Designing a minibinder against an Actinomycetes acetyltransferase

The target is an acetyltransferase from Actinomycetes: MNTATYSSTRKEQLGERVFNFLITNIPSHTVRQGWLRFFGATIGTGSSIMLGSTVLGLRRLVIGNNVSIGSSVLLDARGGLLIDDDVVIASDVHIITGDHDVDSDDFAVRLGPVHVGHHVWIASRATVLRDVEIGAGAVIGASSLVRRDVAEMEIAAGIPATALGKRTSALDYHPTFRPLLY

The starting minibinder is: GFDMDDEDMKEFIKLFSPYGGKKAEKIAKFLKSLLDDDDEPDITDEDLEEIKKEFKKNFPELFQ

Co-folded model of the target and the binder:
């Protein structure tokens, strides 16, 4: 059994459930991110999370600096989710850190971490599954399914995602985006 | 305190104080009372609806 257990306190339940039910729709980055930080998430400076995103396992969510996360993103950190600096995650991306062992007698939960390296771009509607490391500078194409590690600077796309080429950027940018009322 | 000591309360109030310091204090105390309730192990759906009502009452400008 390759599982890590996840349990939550009343404070974490309050933070997570109220965020997903209510706070995620308040048009203030300061309020949304301040709420998550107060209840245990780590969110670096210059980072933004747009309206309507869902967070699970917020105490295991670690977001670096200058990270831009689009609207309606699922951040399932119950298996651990580390997003390094200067990452851009577009709208409707799902990052999922758990699944089930379909052959087990009790349909056992399997948790596994996701690590998104610095300067990665995950395009709209991509899905990232548990136990995946996305190397620094990689690009994940829209609507792709990432079920295995992606190498540094690799451009990957498809269902499931496969390598399409290499990125040639110097990675000299720092994405920041905090629009009013979003 | 249970899960929110005096410093936690102060930091929480700061988050909402731009929208009204006394209202922020009311919300902070309300949430603390829910956390202090040892009779219930989980935050319930009824708690969530009550929380929504309190936020809309005190900070209507944050809800569109």
């Amino acid at each position: 059994m390759n599982t890590a257990t996840y349990s939550s306190t009343r404070k974490e339940q309050l933070g997570e459930r109220v965020f997903n039910f209510l706070i995620t729709n308040i048009p203030s980055h300061t309020v949304r991110q301040g709420w998550l930080r107060f209840f245990g998430a780590t969110i670096g400076t210059g980072s933004s999370i747009m309206l309507g995103s869902t967070v699970l396992g917020l105490r295991r969510l670690v977001i670096g600096n200058n990270v831009s996360i689009g609207s309606s993103v699922l951040l399932d950190a119950r298996g651990g989710l580390l997003i390094d600096d200067d990452v851009v995650i577009a709208s409707d991306v799902h990052i999922i850190t758990g699944d089930h062992d379909v052959d087990s007698d009790d349909f056992a939960v399997r948790l596994g971490p996701v690590h998104v390296g610095h300067h990665v771009w995950i395009a709209s509607r991509a899905t990232v599954l548990r136990d995946v490391e996305i190397g620094a500078g990689a690009v994940i194409g829209a609507s792709s399914l990432v079920r295995r590690d992606v190498a540094e600077m690799e451009i990957a796309a498809g269902i499931p995602a496969t390598a399409l080429g290499k990125r040639t950027s110097a990675l000299d940018y720092h994405p920041t985006f905090r629009p009013l009322l979003y | 305190g249970f899960d929110m000591d005096d410093e936690d309360m102060k930091e929480f109030i700061k988050l909402f104080s731009p929208y009204g310091g006394k209202k922020a204090e009311k919300i902070a105390k309300f949430l603390k009372s829910l956390l202090d309730d040892d009779d219930e192990p989980d935050i319930t759906d009824e708690d969530l609806e009550e929380i929504k009502k309190e936020f809309k009452k005190n900070f209507p400008e944050l809800f569109q």

All structures and binding effects described here are computed predictions, which only experiments could confirm.

What does D8V+L48M+I51V+F55W do to the starting design? Binder D8 rests against target F38, while in the binder's third helix L48 touches target R17, V18 and F21, I51 touches V18, and F55 meets L22, I23 and W35. The step is predicted to be damaging, so the start remains the template, the best design so far. V8 and W55 keep the old partners, but M48 loses target F21 and V51 only grazes L14 and V18. Looser hydrophobic packing may be responsible, though no single mutation can be blamed.

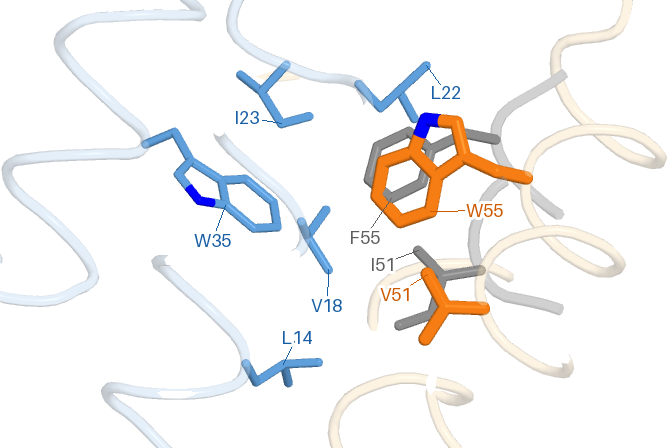
Binder F55W and I51V near target L14, V18, L22, I23 and W35, with old side chains gray, new ones orange and target residues blue. Only one of the repeated predictions is pictured each time, with dashes for its possible hydrogen bonds; the text counts only contacts that most of the models share.

How does D3P+K52F fare? Binder loop residue D3 touches target K11 and makes a backbone hydrogen bond with it, and K52 in the third helix lies against target F21. The pair is predicted to be severely damaging and is dropped. F52 reaches target L22 as well as F21, but P3 has no lasting contact and binder L48 loses target V18. Those losses may outweigh the added aromatic packing.

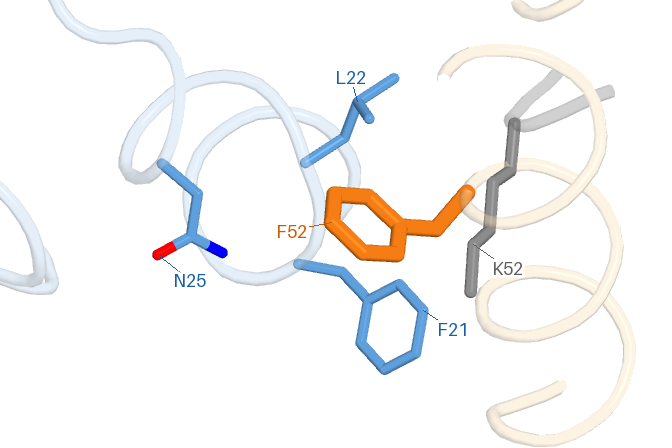
Binder K52F near target F21, L22 and N25.

What happens with I43V+F63V? Both are loop positions: binder I43 nestles against target Q13 and L14 and forms backbone hydrogen bonds with Q13 and R17, while F63 covers target L22 and I26. This step is predicted to be very damaging, and the template stands. The variant cannot be placed reliably on the target, so it is only an inference that the smaller valines leave too much space unfilled.

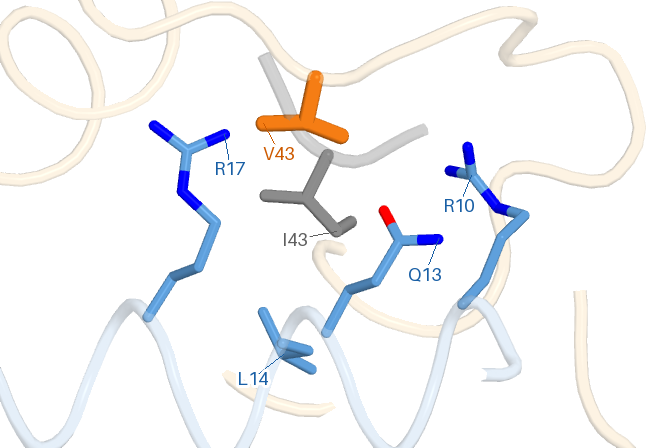
Binder I43V, overlaid on the template's pose, near target R10, Q13, L14 and R17.

What about L34T+F55Q? Binder L34, in the second helix, makes a backbone hydrogen bond with target R10, and F55 sits on target L22, I23 and W35. The combination is predicted to be severely damaging and is discarded. No dependable bound arrangement emerges. Polar glutamine plausibly suits that greasy patch poorly, although threonine could also unsettle the second helix.

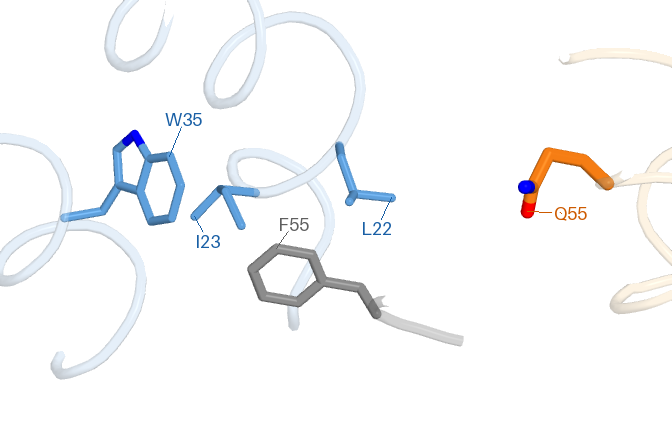
Binder F55Q, overlaid on the template's pose, near target L22, I23 and W35.

Does F2N+E40N make a difference? In the binder's loops, F2 has no stable partner and E40 makes a backbone hydrogen bond with target R10. The step is predicted to be advantageous and gives a new template. N2 now touches target T9, N40 keeps the bond with R10, and binder D37 adds its own backbone bond to that arginine. The small polar side chains may help both loops settle against the target, but their contributions cannot be separated.

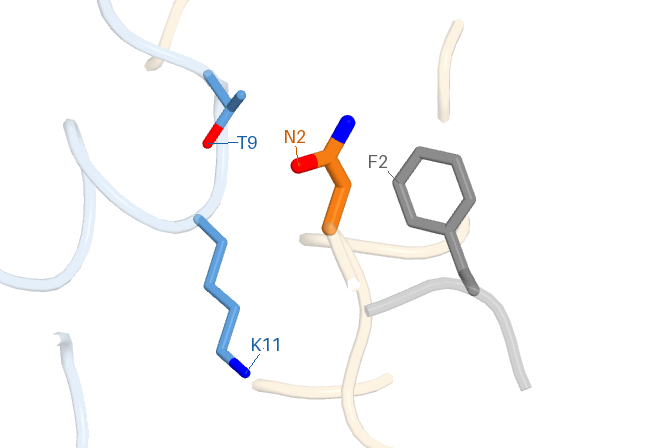
Binder F2N near target T9 and K11, with the old binder overlaid on the new pose.

What follows from D3S+D8E? In the template, binder D3 has a backbone hydrogen bond with target K11, while D8 in the first helix forms a salt bridge with K11 and touches target F38. These mutations are predicted to be advantageous, and both are carried forward. S3 and E8 make the same contacts as before, which leaves the gain unexplained. Perhaps the longer glutamate reaches the lysine more comfortably.

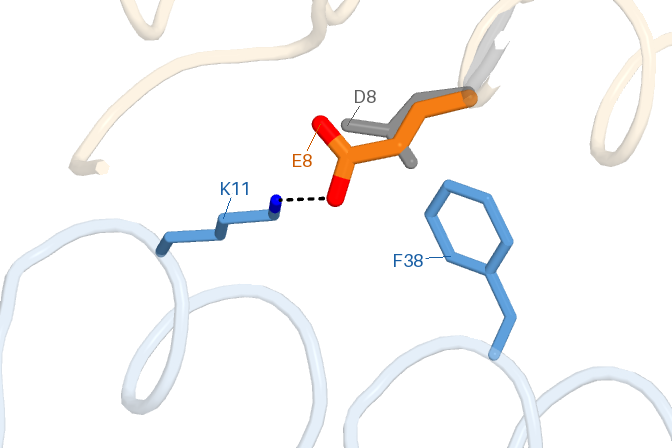
Binder D8E near target K11 and F38.

How does the template respond to S3T+D38S? Binder S3 holds the backbone bond with target K11, and loop residue D38 only brushes target R10. The pair is predicted to be tolerated, with no clear gain, and is not kept. T3 preserves the bond, as might be expected of a backbone interaction, and S38 sits more fully against R10 to no evident benefit.

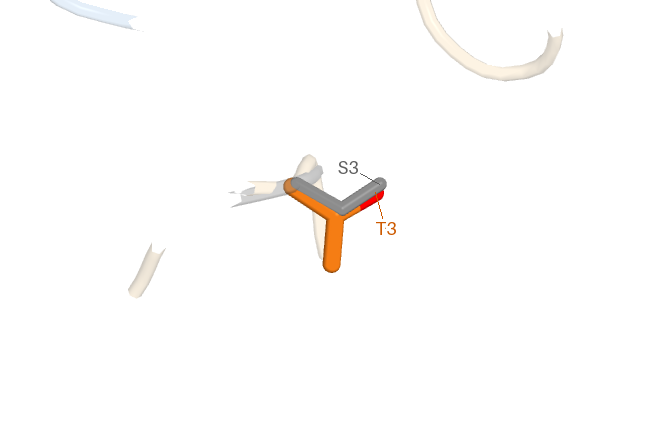
Binder S3T, with no target residue near enough to be drawn.

What is the effect of G1S+F12L+D42Y+F59L? Binder loop residues G1 and F59 have no lasting target contact. F12, in the first helix, lies on target W35 and F38, while loop residue D42 touches and hydrogen bonds to target Q13 and has a backbone bond with R10. The set is predicted to be advantageous and becomes the template. L12 keeps both aromatic partners, S1 and L59 stay unengaged, and Y42 only skims R10 and Q13. Meanwhile binder L31 gains contact with target W35, and binder P41 a backbone bond with Q13. These may offset the lost bonds, but the credit belongs to the set as a whole.

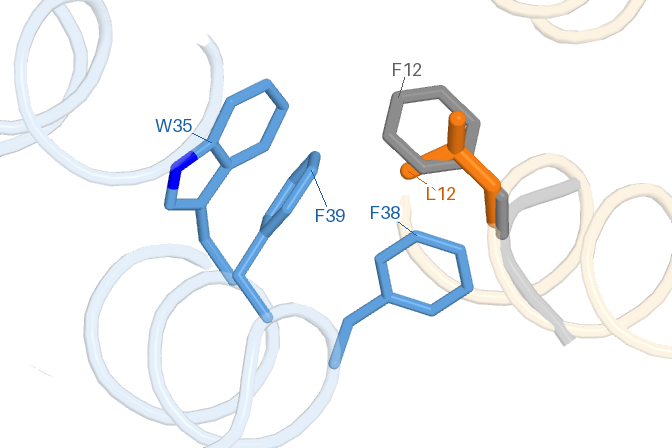
Binder F12L near target W35, F38 and F39.

Where does S3D+L35D lead? Binder S3 now only grazes target K11, whereas L35 in the second helix lies across target R10, K11 and L14. The change is predicted to be highly damaging and is rejected. D3 has no stable contact and D35 retains only K11. Binder L12 also loses target W35, although M4 picks up target F39. A short, charged aspartate probably cannot replace leucine against L14 and the hydrocarbon stem of R10, even with positive charges nearby.

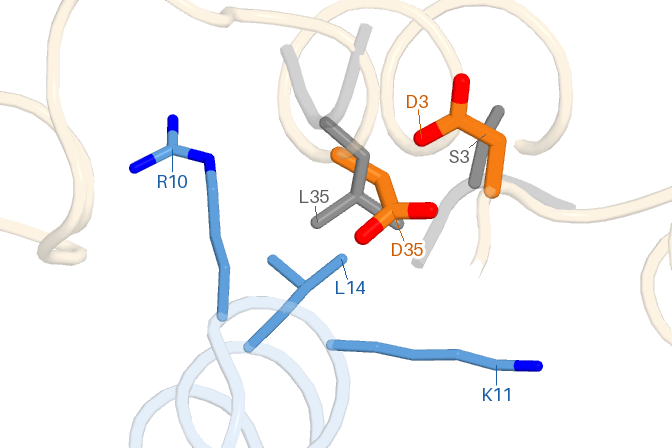
Binder L35D and S3D near target R10, K11 and L14.

Does S17A+N58H matter? Neither binder S17 in the first helix nor N58 in the third engages the target steadily. The mutations are predicted to be tolerated, changing little, so the template stays. A17 and H58 also remain out of contact, which probably explains the indifference.

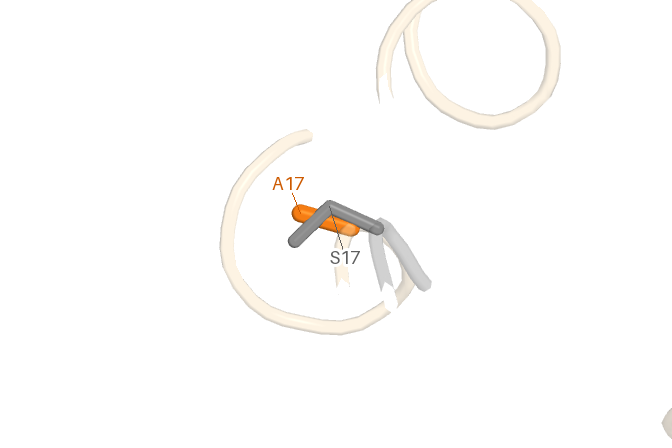
Binder S17A, with no target residue close enough to show.

What comes of D37N+E49I? Binder loop residue D37 makes a backbone hydrogen bond with target R10, and E49 in the third helix lightly touches target F21. Predicted to be tolerated but no real improvement, the step is set aside. N37 keeps the bond, I49 remains at the edge of F21, and binder K52 gains target L22. Neither negative charge appears essential.

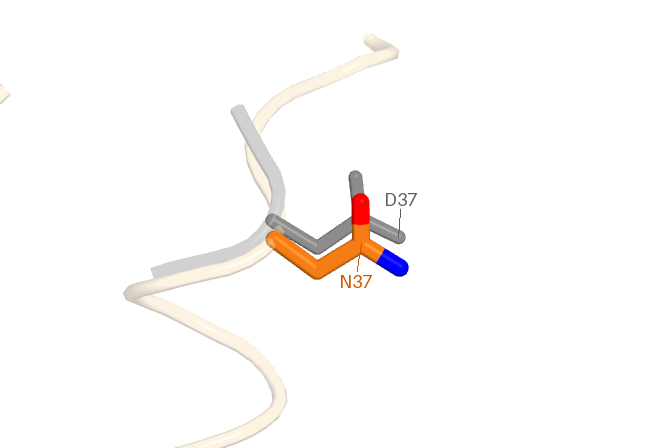
Binder D37N, with no target residue within drawing range.

And L35A+E49D? Binder L35 spans target R10, K11 and L14, and E49 just reaches target F21. This pair is predicted to be damaging, leaving the template in place. D49 stays peripheral, while A35 holds only K11. Binder L12 loses target W35 and F16 loses V31. New contacts from binder M4 to target F39 and K52 to L22, plus a salt bridge from binder D47 to target R10, apparently fail to compensate. The resemblance to L35D suggests that position 35 needs hydrophobic bulk.

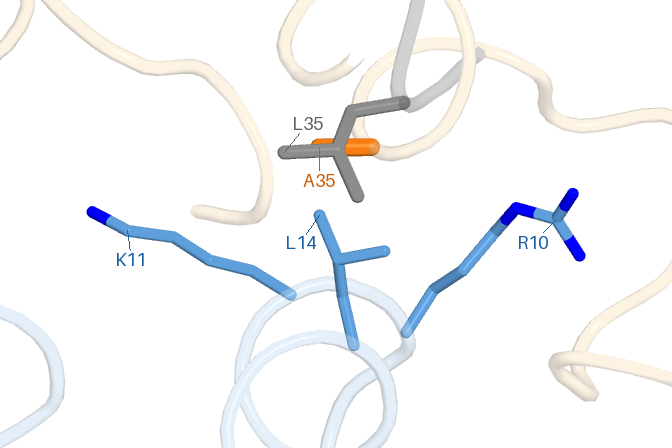
Binder L35A near target R10, K11 and L14.

How does S3A+E11V+L15F+I43T turn out? Binder S3 brushes target K11, and in the first helix E11 touches target F38 while L15 lies on G34 and W35. Binder I43 contacts target R10, Q13 and L14, with backbone bonds to Q13 and R17. The set is predicted to be severely damaging and is abandoned. With no trustworthy placement on the target, the cause is uncertain. Phenylalanine may crowd the target helix at G34, or threonine may be too small and polar for position 43.

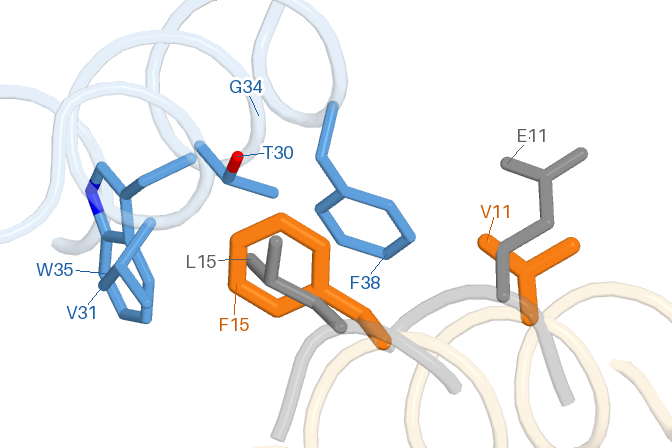
Binder L15F and E11V, overlaid on the template's pose, near target T30, V31, G34, W35 and F38.

What does E11G+N40S bring? Binder E11 leans on target F38, and N40 has a backbone hydrogen bond with target R10. The step is predicted to be tolerated, roughly matching the template, which is retained. G11 hardly reaches F38, hinting that this contact is dispensable. S40 keeps the bond, as glutamate and asparagine do, so it seems to depend little on the side chain.

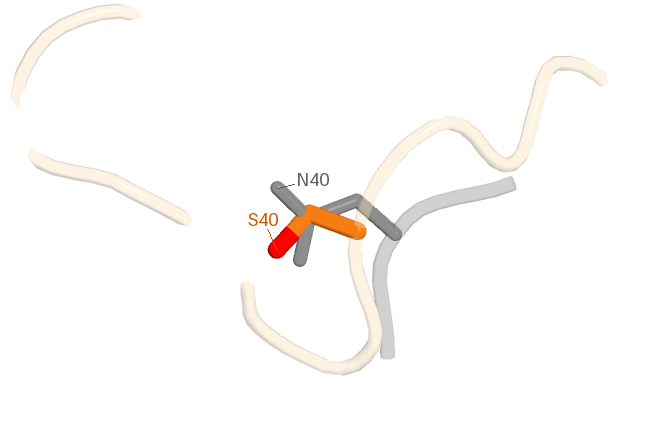
Binder N40S, with no target residue near enough to appear.

How does S33K+K52Q compare? Binder S33 in the second helix has no regular target partner, and K52 rests on target F21. The pair is predicted to be tolerated, with little net change, and is not adopted. K33 stays clear of the interface and Q52 still meets F21, suggesting that this contact needs a side-chain stem more than a positive charge.

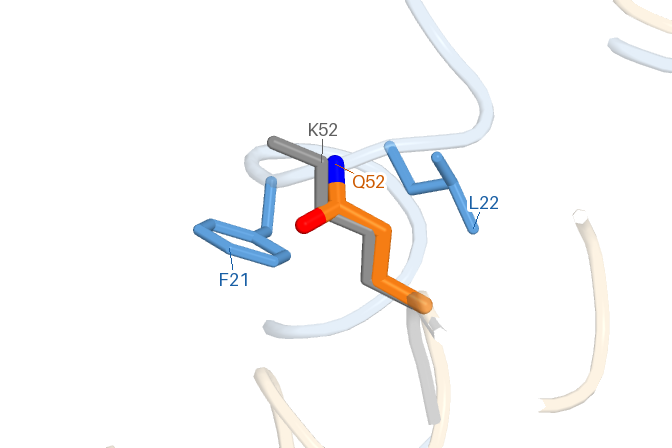
Binder K52Q near target F21 and L22.

Which design is best overall? It carries F2N+E40N, D3S+D8E and G1S+F12L+D42Y+F59L, which together are predicted to be strongly advantageous over the start, with a confidently modelled interface. Its sequence is: SNSMDDEEMKELIKLFSPYGGKKAEKIAKFLKSLLDDDDNPYITDEDLEEIKKEFKKNLPELFQ

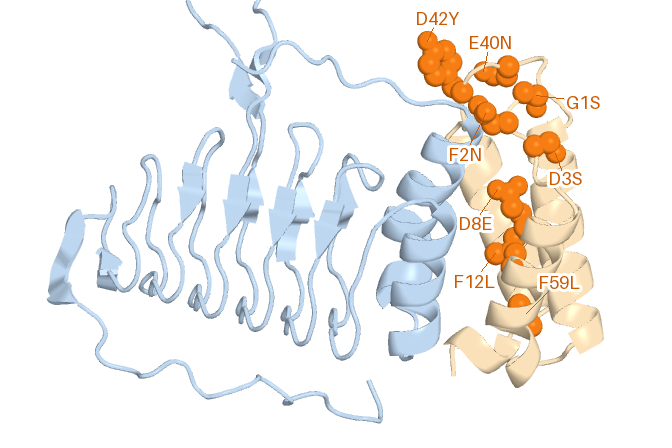
The final complex, with the target pale blue, the binder pale orange and side chains that differ from the start as orange spheres.

What does this target want from a binder? The predictions favor broad hydrophobic coverage. Binder M4, L12, L15, F16 and Y19 cover the surface formed by target V31, G34, W35 and F38, with leucine able to replace phenylalanine at position 12. Bulky aliphatic residues at binder positions 31, 35 and 43 gather around target L14. Binder L48, I51, F55, L62 and F63 follow the patch of target V18, F21, L22, I23 and I26.

Around this core, the predictions favor acidic side chains at binder positions 8 and 45, paired with target K11 and R17, and a small polar residue at position 2 beside target T9. They also favor backbone hydrogen bonds from binder positions 34, 37, 40, 41 and 43 to the cluster of target R10, Q13 and R17. Binder positions 17, 33 and 58 appear permissive. Although every mutation comes in a combination, the predictions argue against smaller or polar residues at binder positions 35 and 43, and advise caution with proline at 3, phenylalanine at 15 or 52, glutamine at 55, and valine at 51 or 63.